A protein surface that mixes acids, bases and aromatic rings poses an awkward chemical problem: a binder must cover the nonpolar parts without stranding the charges beside them. The site considered here, formed largely by helices and loops of a DUF7716 domain-containing protein from Bacillota, is such a surface. The binder is an antibody Fv, with residues numbered sequentially along each chain. All structures and binding effects described here are predicted by computation, and none has been measured.

The target sequence is METEKYVRTPISLEQLFKLDTDMLDEHDLYAKKDIVKFDINTLVYLDDLIDVDDDTDDEIYPSFALNLNLQWLFSGQVISDIIVNTQHQLTNPTVNDYIKNFIYYHKHDCFITF

The starting design is VH: QVQLQESGAEVMKPGASVKISCKATGYTSDSDITEWVKQRPGHGLEWIGEIDADLDFIYYNEKFKGKATFTADTSSNTAYMQLSSLTSEDSAVYYCARRDEESDYWGQGTTLTVSS VL: DIELTQSPATLSVTPGDSVSLSCRASQSILMYLHWYQQKSHESPRLLIKYATQRMSGIPSRFSGSGSGTDFTLSINSVETEDFGMYFCQQAYNLPRTFGGGTKLEIK

Folding the sequences together gives this model.
Amino acid sequence: METEKYVRTPISLEQLFKLDTDMLDEHDLYAKKDIVKFDINTLVYLDDLIDVDDDTDDEIYPSFALNLNLQWLFSGQVISDIIVNTQHQLTNPTVNDYIKNFIYYHKHDCFITF
Amino acid sequence: QVQLQESGAEVMKPGASVKISCKATGYTSDSDITEWVKQRPGHGLEWIGEIDADLDFIYYNEKFKGKATFTADTSSNTAYMQLSSLTSEDSAVYYCARRDEESDYWGQGTTLTVSS
Amino acid sequence: DIELTQSPATLSVTPGDSVSLSCRASQSILMYLHWYQQKSHESPRLLIKYATQRMSGIPSRFSGSGSGTDFTLSINSVETEDFGMYFCQQAYNLPRTFGGGTKLEIK
């Protein structure tokens, strides 16, 4: 599925891992602030890269994410890295395997060991 | 501000067990994972493993499986590491650590000396 | 386990010198490498996360570079407070592992 078609729209984690990886590193991943637990149906958003004020180190959110009061999660590159890391460990990984690694990484700042 | 306070230094005999505590204070962030690290002179830093009390998740580095046991008391915000069947190889400084997006936090270290 | 090899084991320098510390991984870890500083009688402190991202409060003379298997910590114009041990750590696969360290000492 073509990533650019889904920028600034709600997508589930299941849909996220079905996107083409070519353009993921050009976006950051955002989510609603009230999410307590991530799962296959959790909605996330791709938007522009978060910026940092050189003088204050304050994060500068893109307009869409700011208007929806979203929280930044991490770079879209991390999604590509989850796919690569999972494929290094499993012969025929499923979308559920990618989501398990996503959930672990978000909580632990490290990729899961299967 | 987050502070991690470890229990005091221990002198133990071979074959004994010891339990090191790591109490977190001032913590209001969403990170509740405690990591444990061993440091001996000449051997650098070794990651022992981690415990996430909220998810009932524990991971042990294989080198420490059977040696280290992690527990936690969420009501006191304290993590524990028990070391069993102590030998001289267990003499080291042991750190607990936590991280958030902006900083890492380390206990002051617990010196364990195992001697006959 | 992913092995990290740091070199050199010791760097002897004069304050004001610029130095580079190397960390090599036994397999690709993409950008999932962290750098720690440990001064004498202190706990470790995270300097750089994810190969290049300087932590809050870390002076700009510290920078990280590299990806895949080869990583570098650079210190531009070493200050007297910088002497101590430097460790790399990978966070690509469990168990997390550290390199053997580089000692930065006064010449």

Each mutant is made from the current lead and compared with it. Residues labelled heavy or light belong to the antibody.

For lysine in place of light Ala91, in CDR-L3, the binding outlook is likely negative. Alanine rests against target Cys110, whereas the mutant cannot be placed on the target with confidence. A long, charged side chain may not fit where a methyl group suffices.

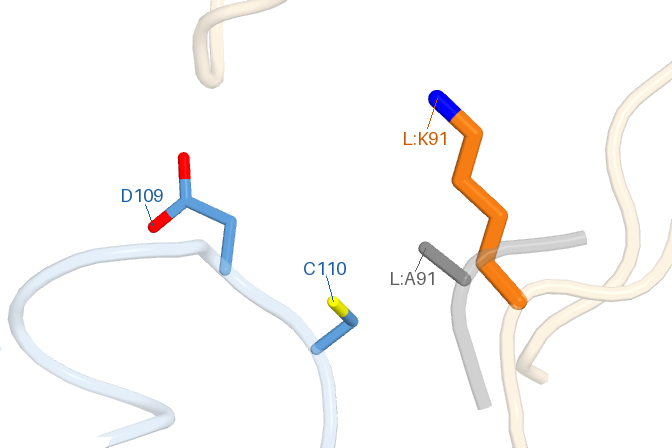
Lysine in place of light Ala91 near target Asp109 and Cys110, with the old side chain gray, the new one orange and target residues blue. Dashes in these pictures mark polar contacts in a single prediction; some don't hold up in repeat predictions, and the text doesn't count them.

With lysine in place of light Tyr32, in CDR-L1, predicted affinity declines sharply. Tyrosine hydrogen-bonds to target Asp81 and packs against that residue, Tyr105 and Phe111. The mutant yields no reliable complex. Lysine could in principle pair with the aspartate, but it probably cannot replace the ring's broad surface.

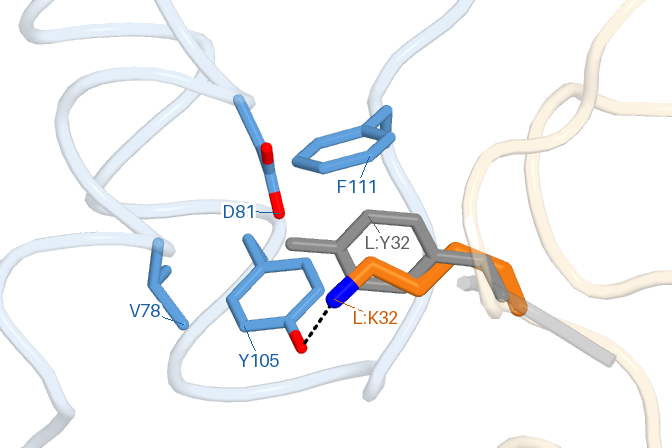
Lysine in place of light Tyr32, with target Val78, Asp81, Tyr105 and Phe111.

It would seem that leucine in place of heavy Phe57, in CDR-H2, together with arginine in place of light Tyr92, in CDR-L3, leaves predicted affinity much lower. Phe57 lies against target Tyr104 and His108. Tyr92 packs against target Asn85 and Phe111, and hydrogen-bonds to His88 and, through its backbone, Asn85. With both rings gone the binding mode is uncertain, and neither substitution can be blamed alone.

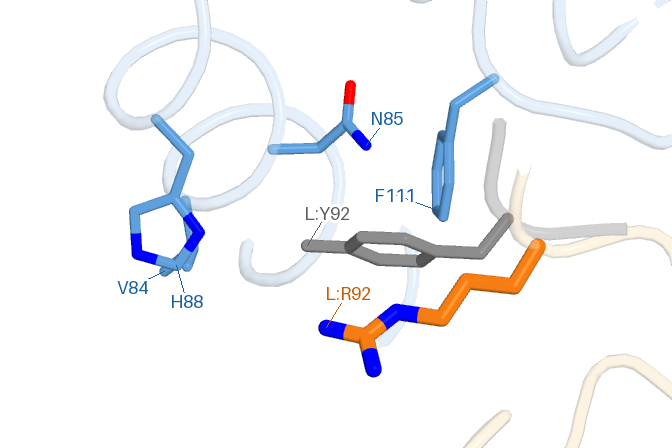
Arginine in place of light Tyr92, with target Val84, Asn85, His88 and Phe111.

With asparagine in place of heavy Ile33, in CDR-H1, modelled recognition of the target improves. Isoleucine only packs against target Lys107 and His108, whereas asparagine both touches His108 and hydrogen-bonds to it, suggesting that a small amide better suits this polar spot. Heavy Arg99, light His34 and light Tyr50 also reach target Asp109, although heavy Phe57 loses His108 and light Arg96 loses its bond to the Asp109 backbone. This mutant becomes the current lead.

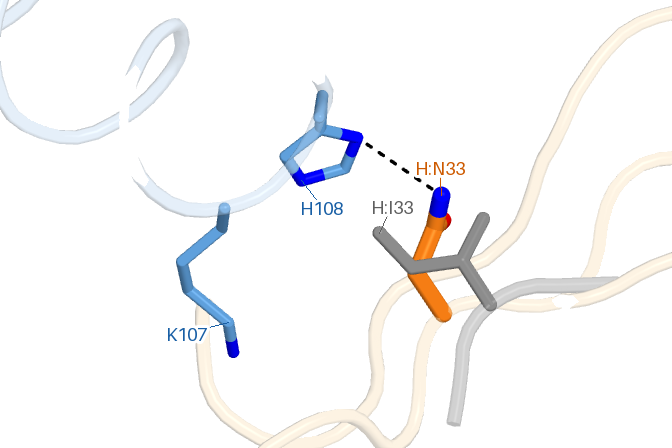
Asparagine in place of heavy Ile33, with target Lys107 and His108.

Phenylalanine in place of light Tyr92 has a likely negative binding outlook. The ring still meets target Phe111 and the backbone still bonds to Asn85, but packing against Asn85 disappears. Farther away, heavy Glu50 loses its bond to target His108, and heavy Arg99 and light His34 release Asp109. Removing the hydroxyl may subtly alter how the antibody sits.

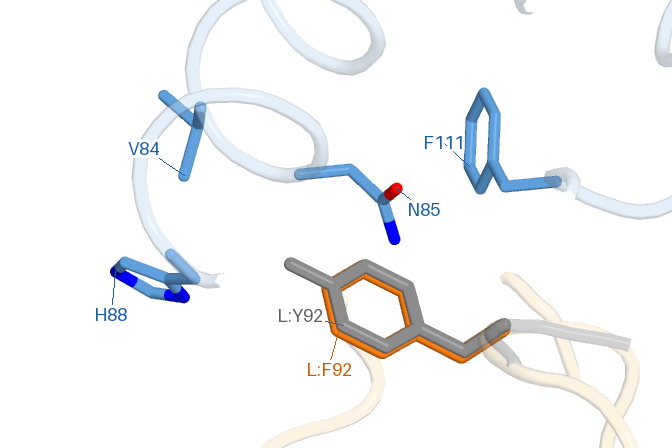
Phenylalanine in place of light Tyr92, with target Val84, Asn85, His88 and Phe111.

When lysine in place of light Ala91 is tested on the new lead, computed affinity declines steeply. Alanine here adds a backbone-to-backbone hydrogen bond with target Phe111 to its contact with Cys110. Lysine again gives no dependable structure, consistent with little room where the main chains approach.

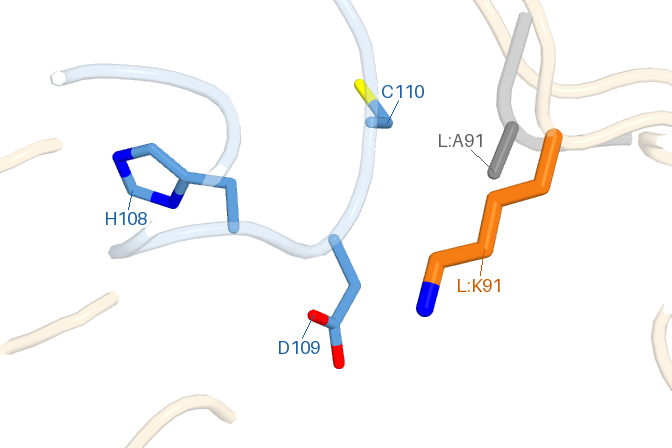
Lysine in place of light Ala91, with target His108, Asp109 and Cys110.

Leucine in place of light Arg96, in CDR-L3, would seem to leave predicted affinity lower. Arginine hydrogen-bonds to the backbone of target His108 and lies against Cys110. The mutant's placement is unresolved, plausibly because a hydrocarbon side chain cannot donate that bond.

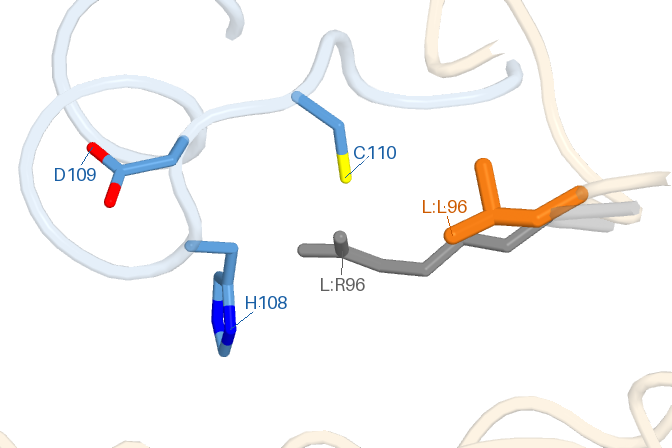
Leucine in place of light Arg96, with target His108, Asp109 and Cys110.

In the mutant with valine in place of light Asn93 and lysine in place of light Arg96, both in CDR-L3, predicted recognition is far poorer than in the current lead. Asn93 only grazes target Asn85, Gln89, Cys110 and Thr113, while Arg96 supplies the bond to the His108 backbone. No trustworthy complex emerges, so the two effects cannot be separated.

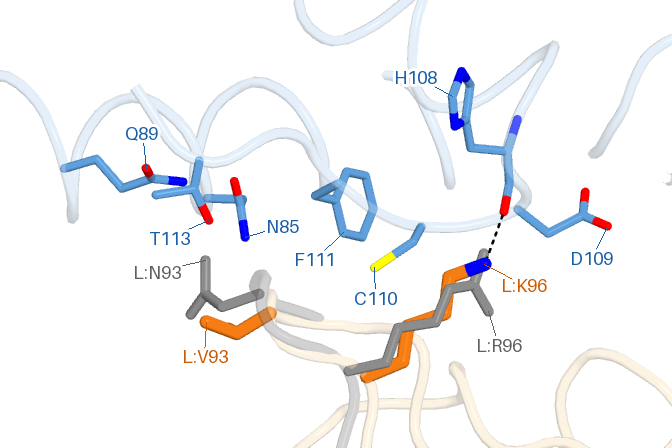
Valine in place of light Asn93 and lysine in place of light Arg96, with target residues including Asn85, Gln89, His108, Cys110 and Thr113.

For leucine in place of light Tyr32 combined with serine in place of light Ala91, the binding outlook is likely negative. Leucine still covers target Tyr105 and Phe111 but gives up Asp81. Serine keeps alanine's contacts and adds a bond to the target Asp109 backbone, while light His34, Tyr50 and Tyr92 lose hydrogen bonds to the target. The lost polar contacts may outweigh the gain, though neither substitution is tested alone.

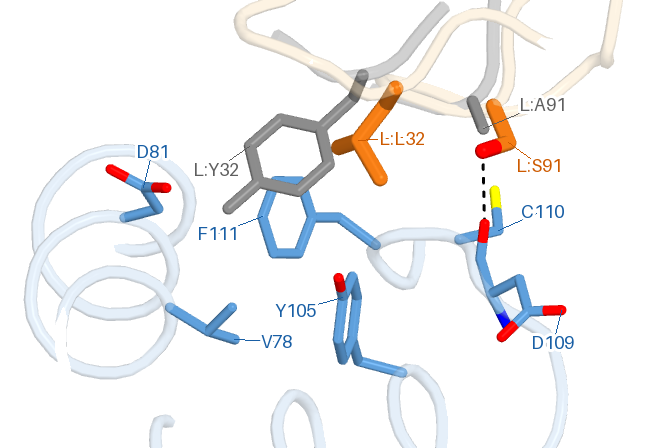
Leucine in place of light Tyr32 and serine in place of light Ala91, with target residues including Asp81, Tyr105, Asp109, Cys110 and Phe111.

With lysine in place of light His34, in CDR-L1, predicted affinity improves greatly. Histidine bonds only to the backbone of target Asp109, whereas lysine packs against that residue and forms a salt bridge with it. Pairing the carboxylate with a full positive charge is the likely source of the gain. Heavy Asn33 and Asp52 also settle against target Lys107, although Asn33 loses its hydrogen bond to His108. This mutant becomes the current lead.

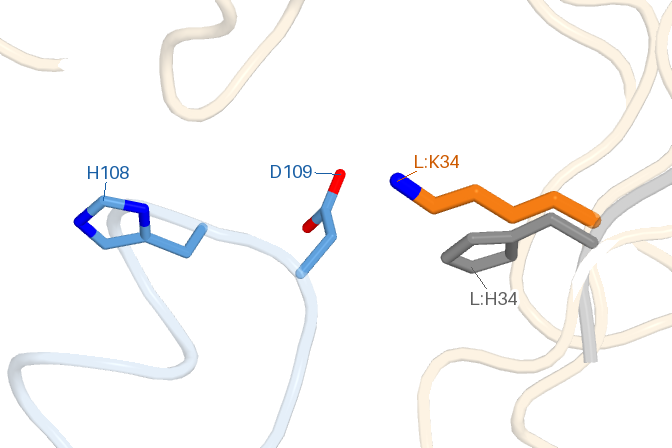
Lysine in place of light His34, with target His108 and Asp109.

It would seem that phenylalanine in place of light Tyr92, revisited on this lead, leaves computed affinity lower. Both rings pack against target Phe111, and phenylalanine even gains a backbone bond to Asn85. Heavy Asn33 loses target Lys107 and heavy Tyr59 loses Thr113, but other contacts form. These changes do not clearly explain the repeated preference for tyrosine.

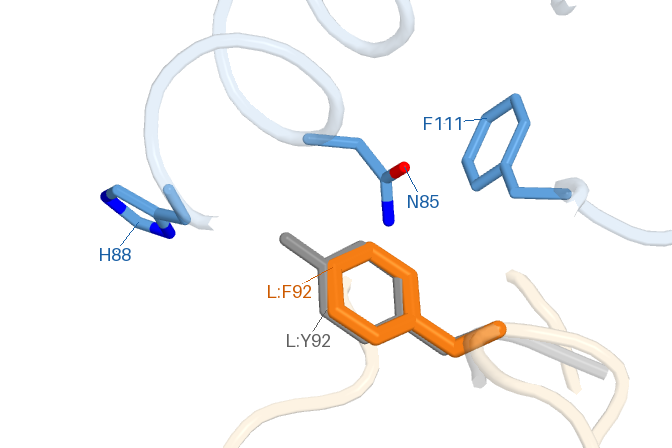
Phenylalanine in place of light Tyr92, with target Asn85, His88 and Phe111.

With phenylalanine in place of heavy Tyr59, in CDR-H2, modelled recognition about equals that of the current lead. Either ring rests on target Thr113, so the hydroxyl appears dispensable here. The lead keeps its tyrosine.

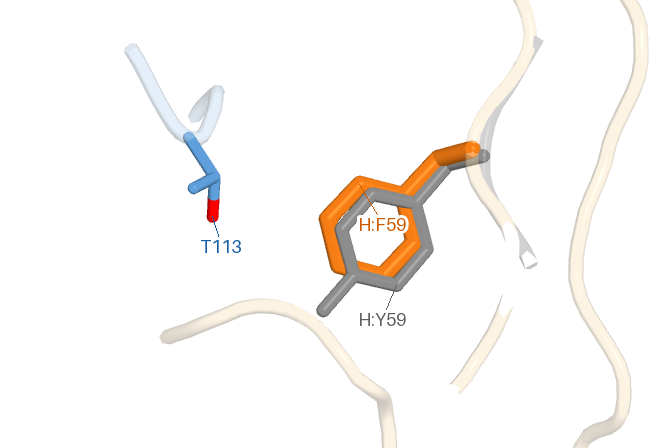
Phenylalanine in place of heavy Tyr59, with target Thr113.

Lysine in place of light Arg96, now on its own, has a likely neutral binding outlook. It preserves the bond to the target His108 backbone and the contact with Cys110, suggesting that either long, positive donor serves. Arginine is retained. Valine at light position 93 may have caused the earlier double mutant's decline, but that lead also lacked light Lys34.

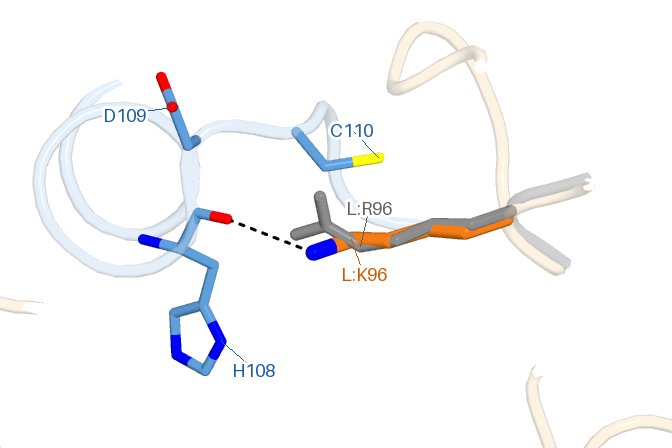
Lysine in place of light Arg96, with target His108, Asp109 and Cys110.

For glutamine in place of heavy Leu55, in CDR-H2, predicted affinity holds steady. Leucine merely brushes target Ile103, Tyr104, Lys107 and His108, while glutamine packs against Lys107. Gains and losses elsewhere apparently cancel, among them heavy Asn33 trading its Lys107 contact for a bond to His108. The lead is unchanged.

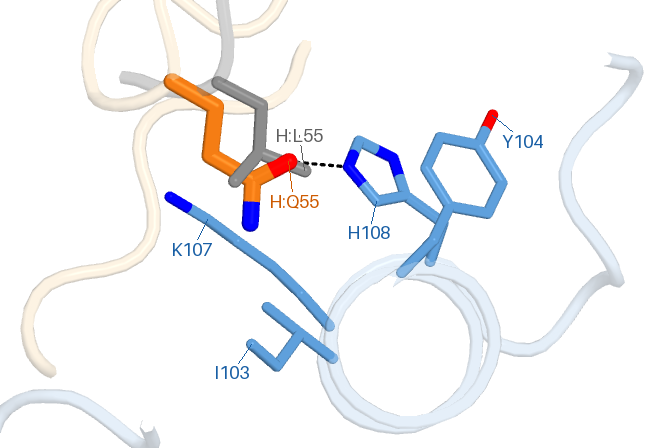
Glutamine in place of heavy Leu55, with target Ile103, Tyr104, Lys107 and His108.

Phenylalanine in place of both heavy Ser31, in CDR-H1, and heavy Glu102, in CDR-H3, would seem to leave predicted affinity higher. Neither original residue holds a lasting contact. Phe31 packs against target Lys107, perhaps along its hydrocarbon stem, and heavy Arg99 regains target Asp109. Phe102 makes no stable contact, though removing an acid could act indirectly, so credit belongs to the pair. Both enter the current lead.

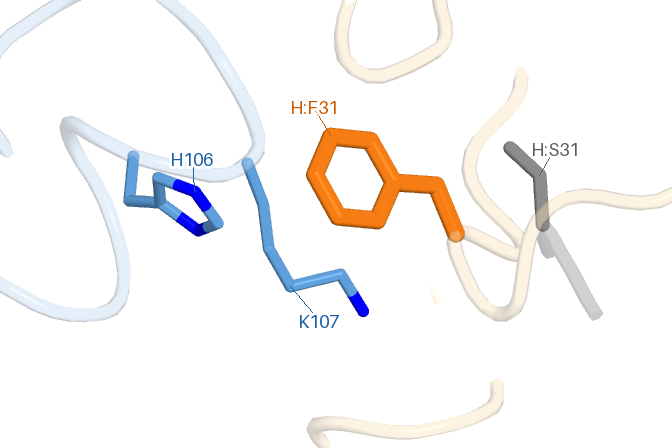
Phenylalanine in place of heavy Ser31, with target His106 and Lys107.

With isoleucine in place of light Lys49, a framework residue, computed recognition is far poorer than in the current lead. Both side chains make only marginal contact with target Asp109. Heavy Arg99 gains a salt bridge to that aspartate and loses its packing against His108. These shifts hardly account for so large a decline, though the loss of positive charge near Asp109 may contribute.

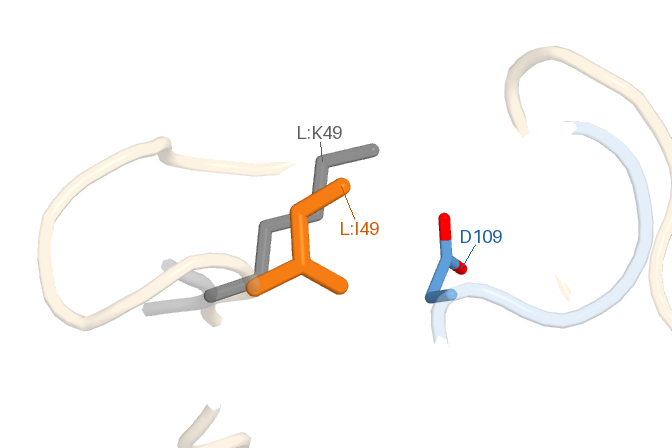
Isoleucine in place of light Lys49, with target Asp109.

For serine in place of light Leu30, in CDR-L1, the binding outlook is likely negative, and strongly so. Packing against target Asp81 gives way to a hydrogen bond with it. Light Tyr50 moves from target Val78 to Tyr105, and light Tyr32 picks up Val78. An exposed hydrogen bond competes with water and may be poor compensation for leucine's bulk.

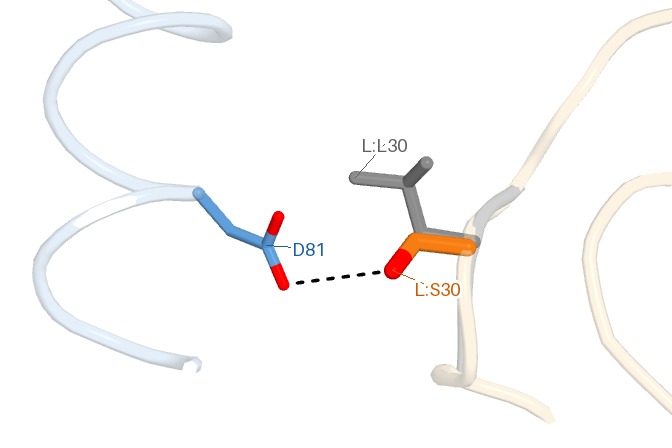
Serine in place of light Leu30, with target Asp81.

With glutamate in place of heavy Phe57, predicted affinity declines. Phenylalanine covers target Tyr104 and Ile112, whereas glutamate scarcely reaches Tyr104. Heavy Glu50 also stops packing against Tyr104, and heavy Tyr59 leaves Thr113. A carboxylate seems ill suited to this largely nonpolar patch.

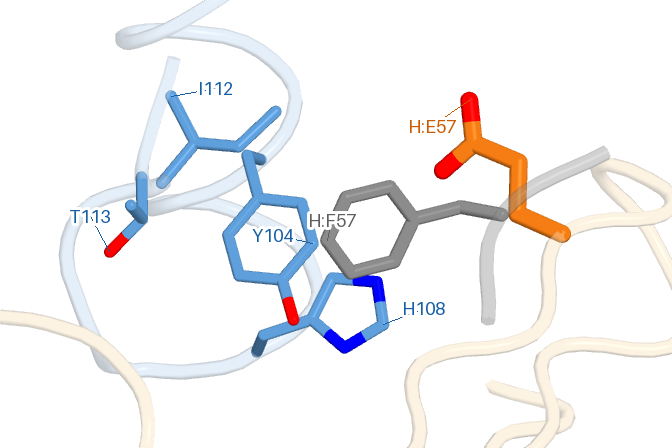
Glutamate in place of heavy Phe57, with target Tyr104, His108, Ile112 and Thr113.

The best design overall therefore carries heavy Phe31, Asn33 and Phe102 together with light Lys34. It is predicted to bind far better than the starting design, and its interface is modelled with confidence.

Its sequence is VH: QVQLQESGAEVMKPGASVKISCKATGYTSDFDNTEWVKQRPGHGLEWIGEIDADLDFIYYNEKFKGKATFTADTSSNTAYMQLSSLTSEDSAVYYCARRDEFSDYWGQGTTLTVSS VL: DIELTQSPATLSVTPGDSVSLSCRASQSILMYLKWYQQKSHESPRLLIKYATQRMSGIPSRFSGSGSGTDFTLSINSVETEDFGMYFCQQAYNLPRTFGGGTKLEIK

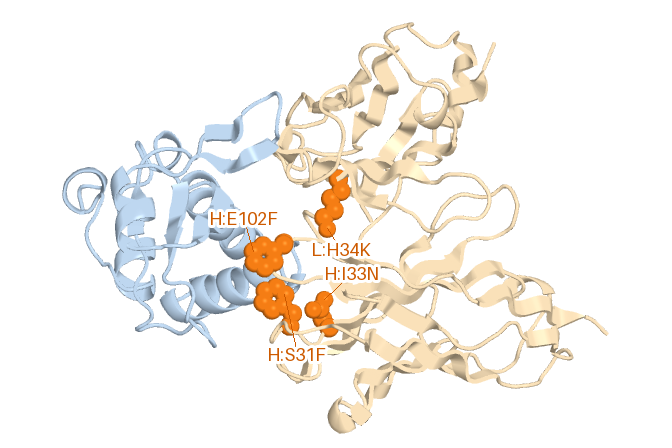
The final complex, with the target pale blue, the antibody pale orange and the side chains that differ from the start as orange spheres.

The predictions favor a binder that complements the target stretch from Tyr104 to Thr113. Target Lys107 and His108 suit polar and acidic partners: heavy Asp52 and Asp54 pair with the lysine, while heavy Asn33, Glu50 and Asp52 meet the histidine. Heavy Phe31 adds cover over Lys107, although its benefit is seen only alongside Phe102. Target Asp109 calls for positive charge, supplied by light Lys34, with light Lys49 best preserved nearby. The His108 backbone favors a long donor at light position 96, arginine or, in the presence of Lys34, lysine.

Around this polar center, the models prefer a small residue at light position 91 against target Cys110, tyrosines at light positions 32 and 92 against Phe111, and leucine at light position 30 over Asp81. They also favor a ring at heavy position 57 over target Tyr104 and Ile112. Heavy position 55 tolerates glutamine, and heavy position 59 either tyrosine or phenylalanine. The changes to avoid, on these predictions, are crowding light position 91, exchanging interface rings for charges, replacing light Lys49 or Arg96 with hydrocarbon side chains, and giving up the packing of light Leu30 for a hydrogen bond.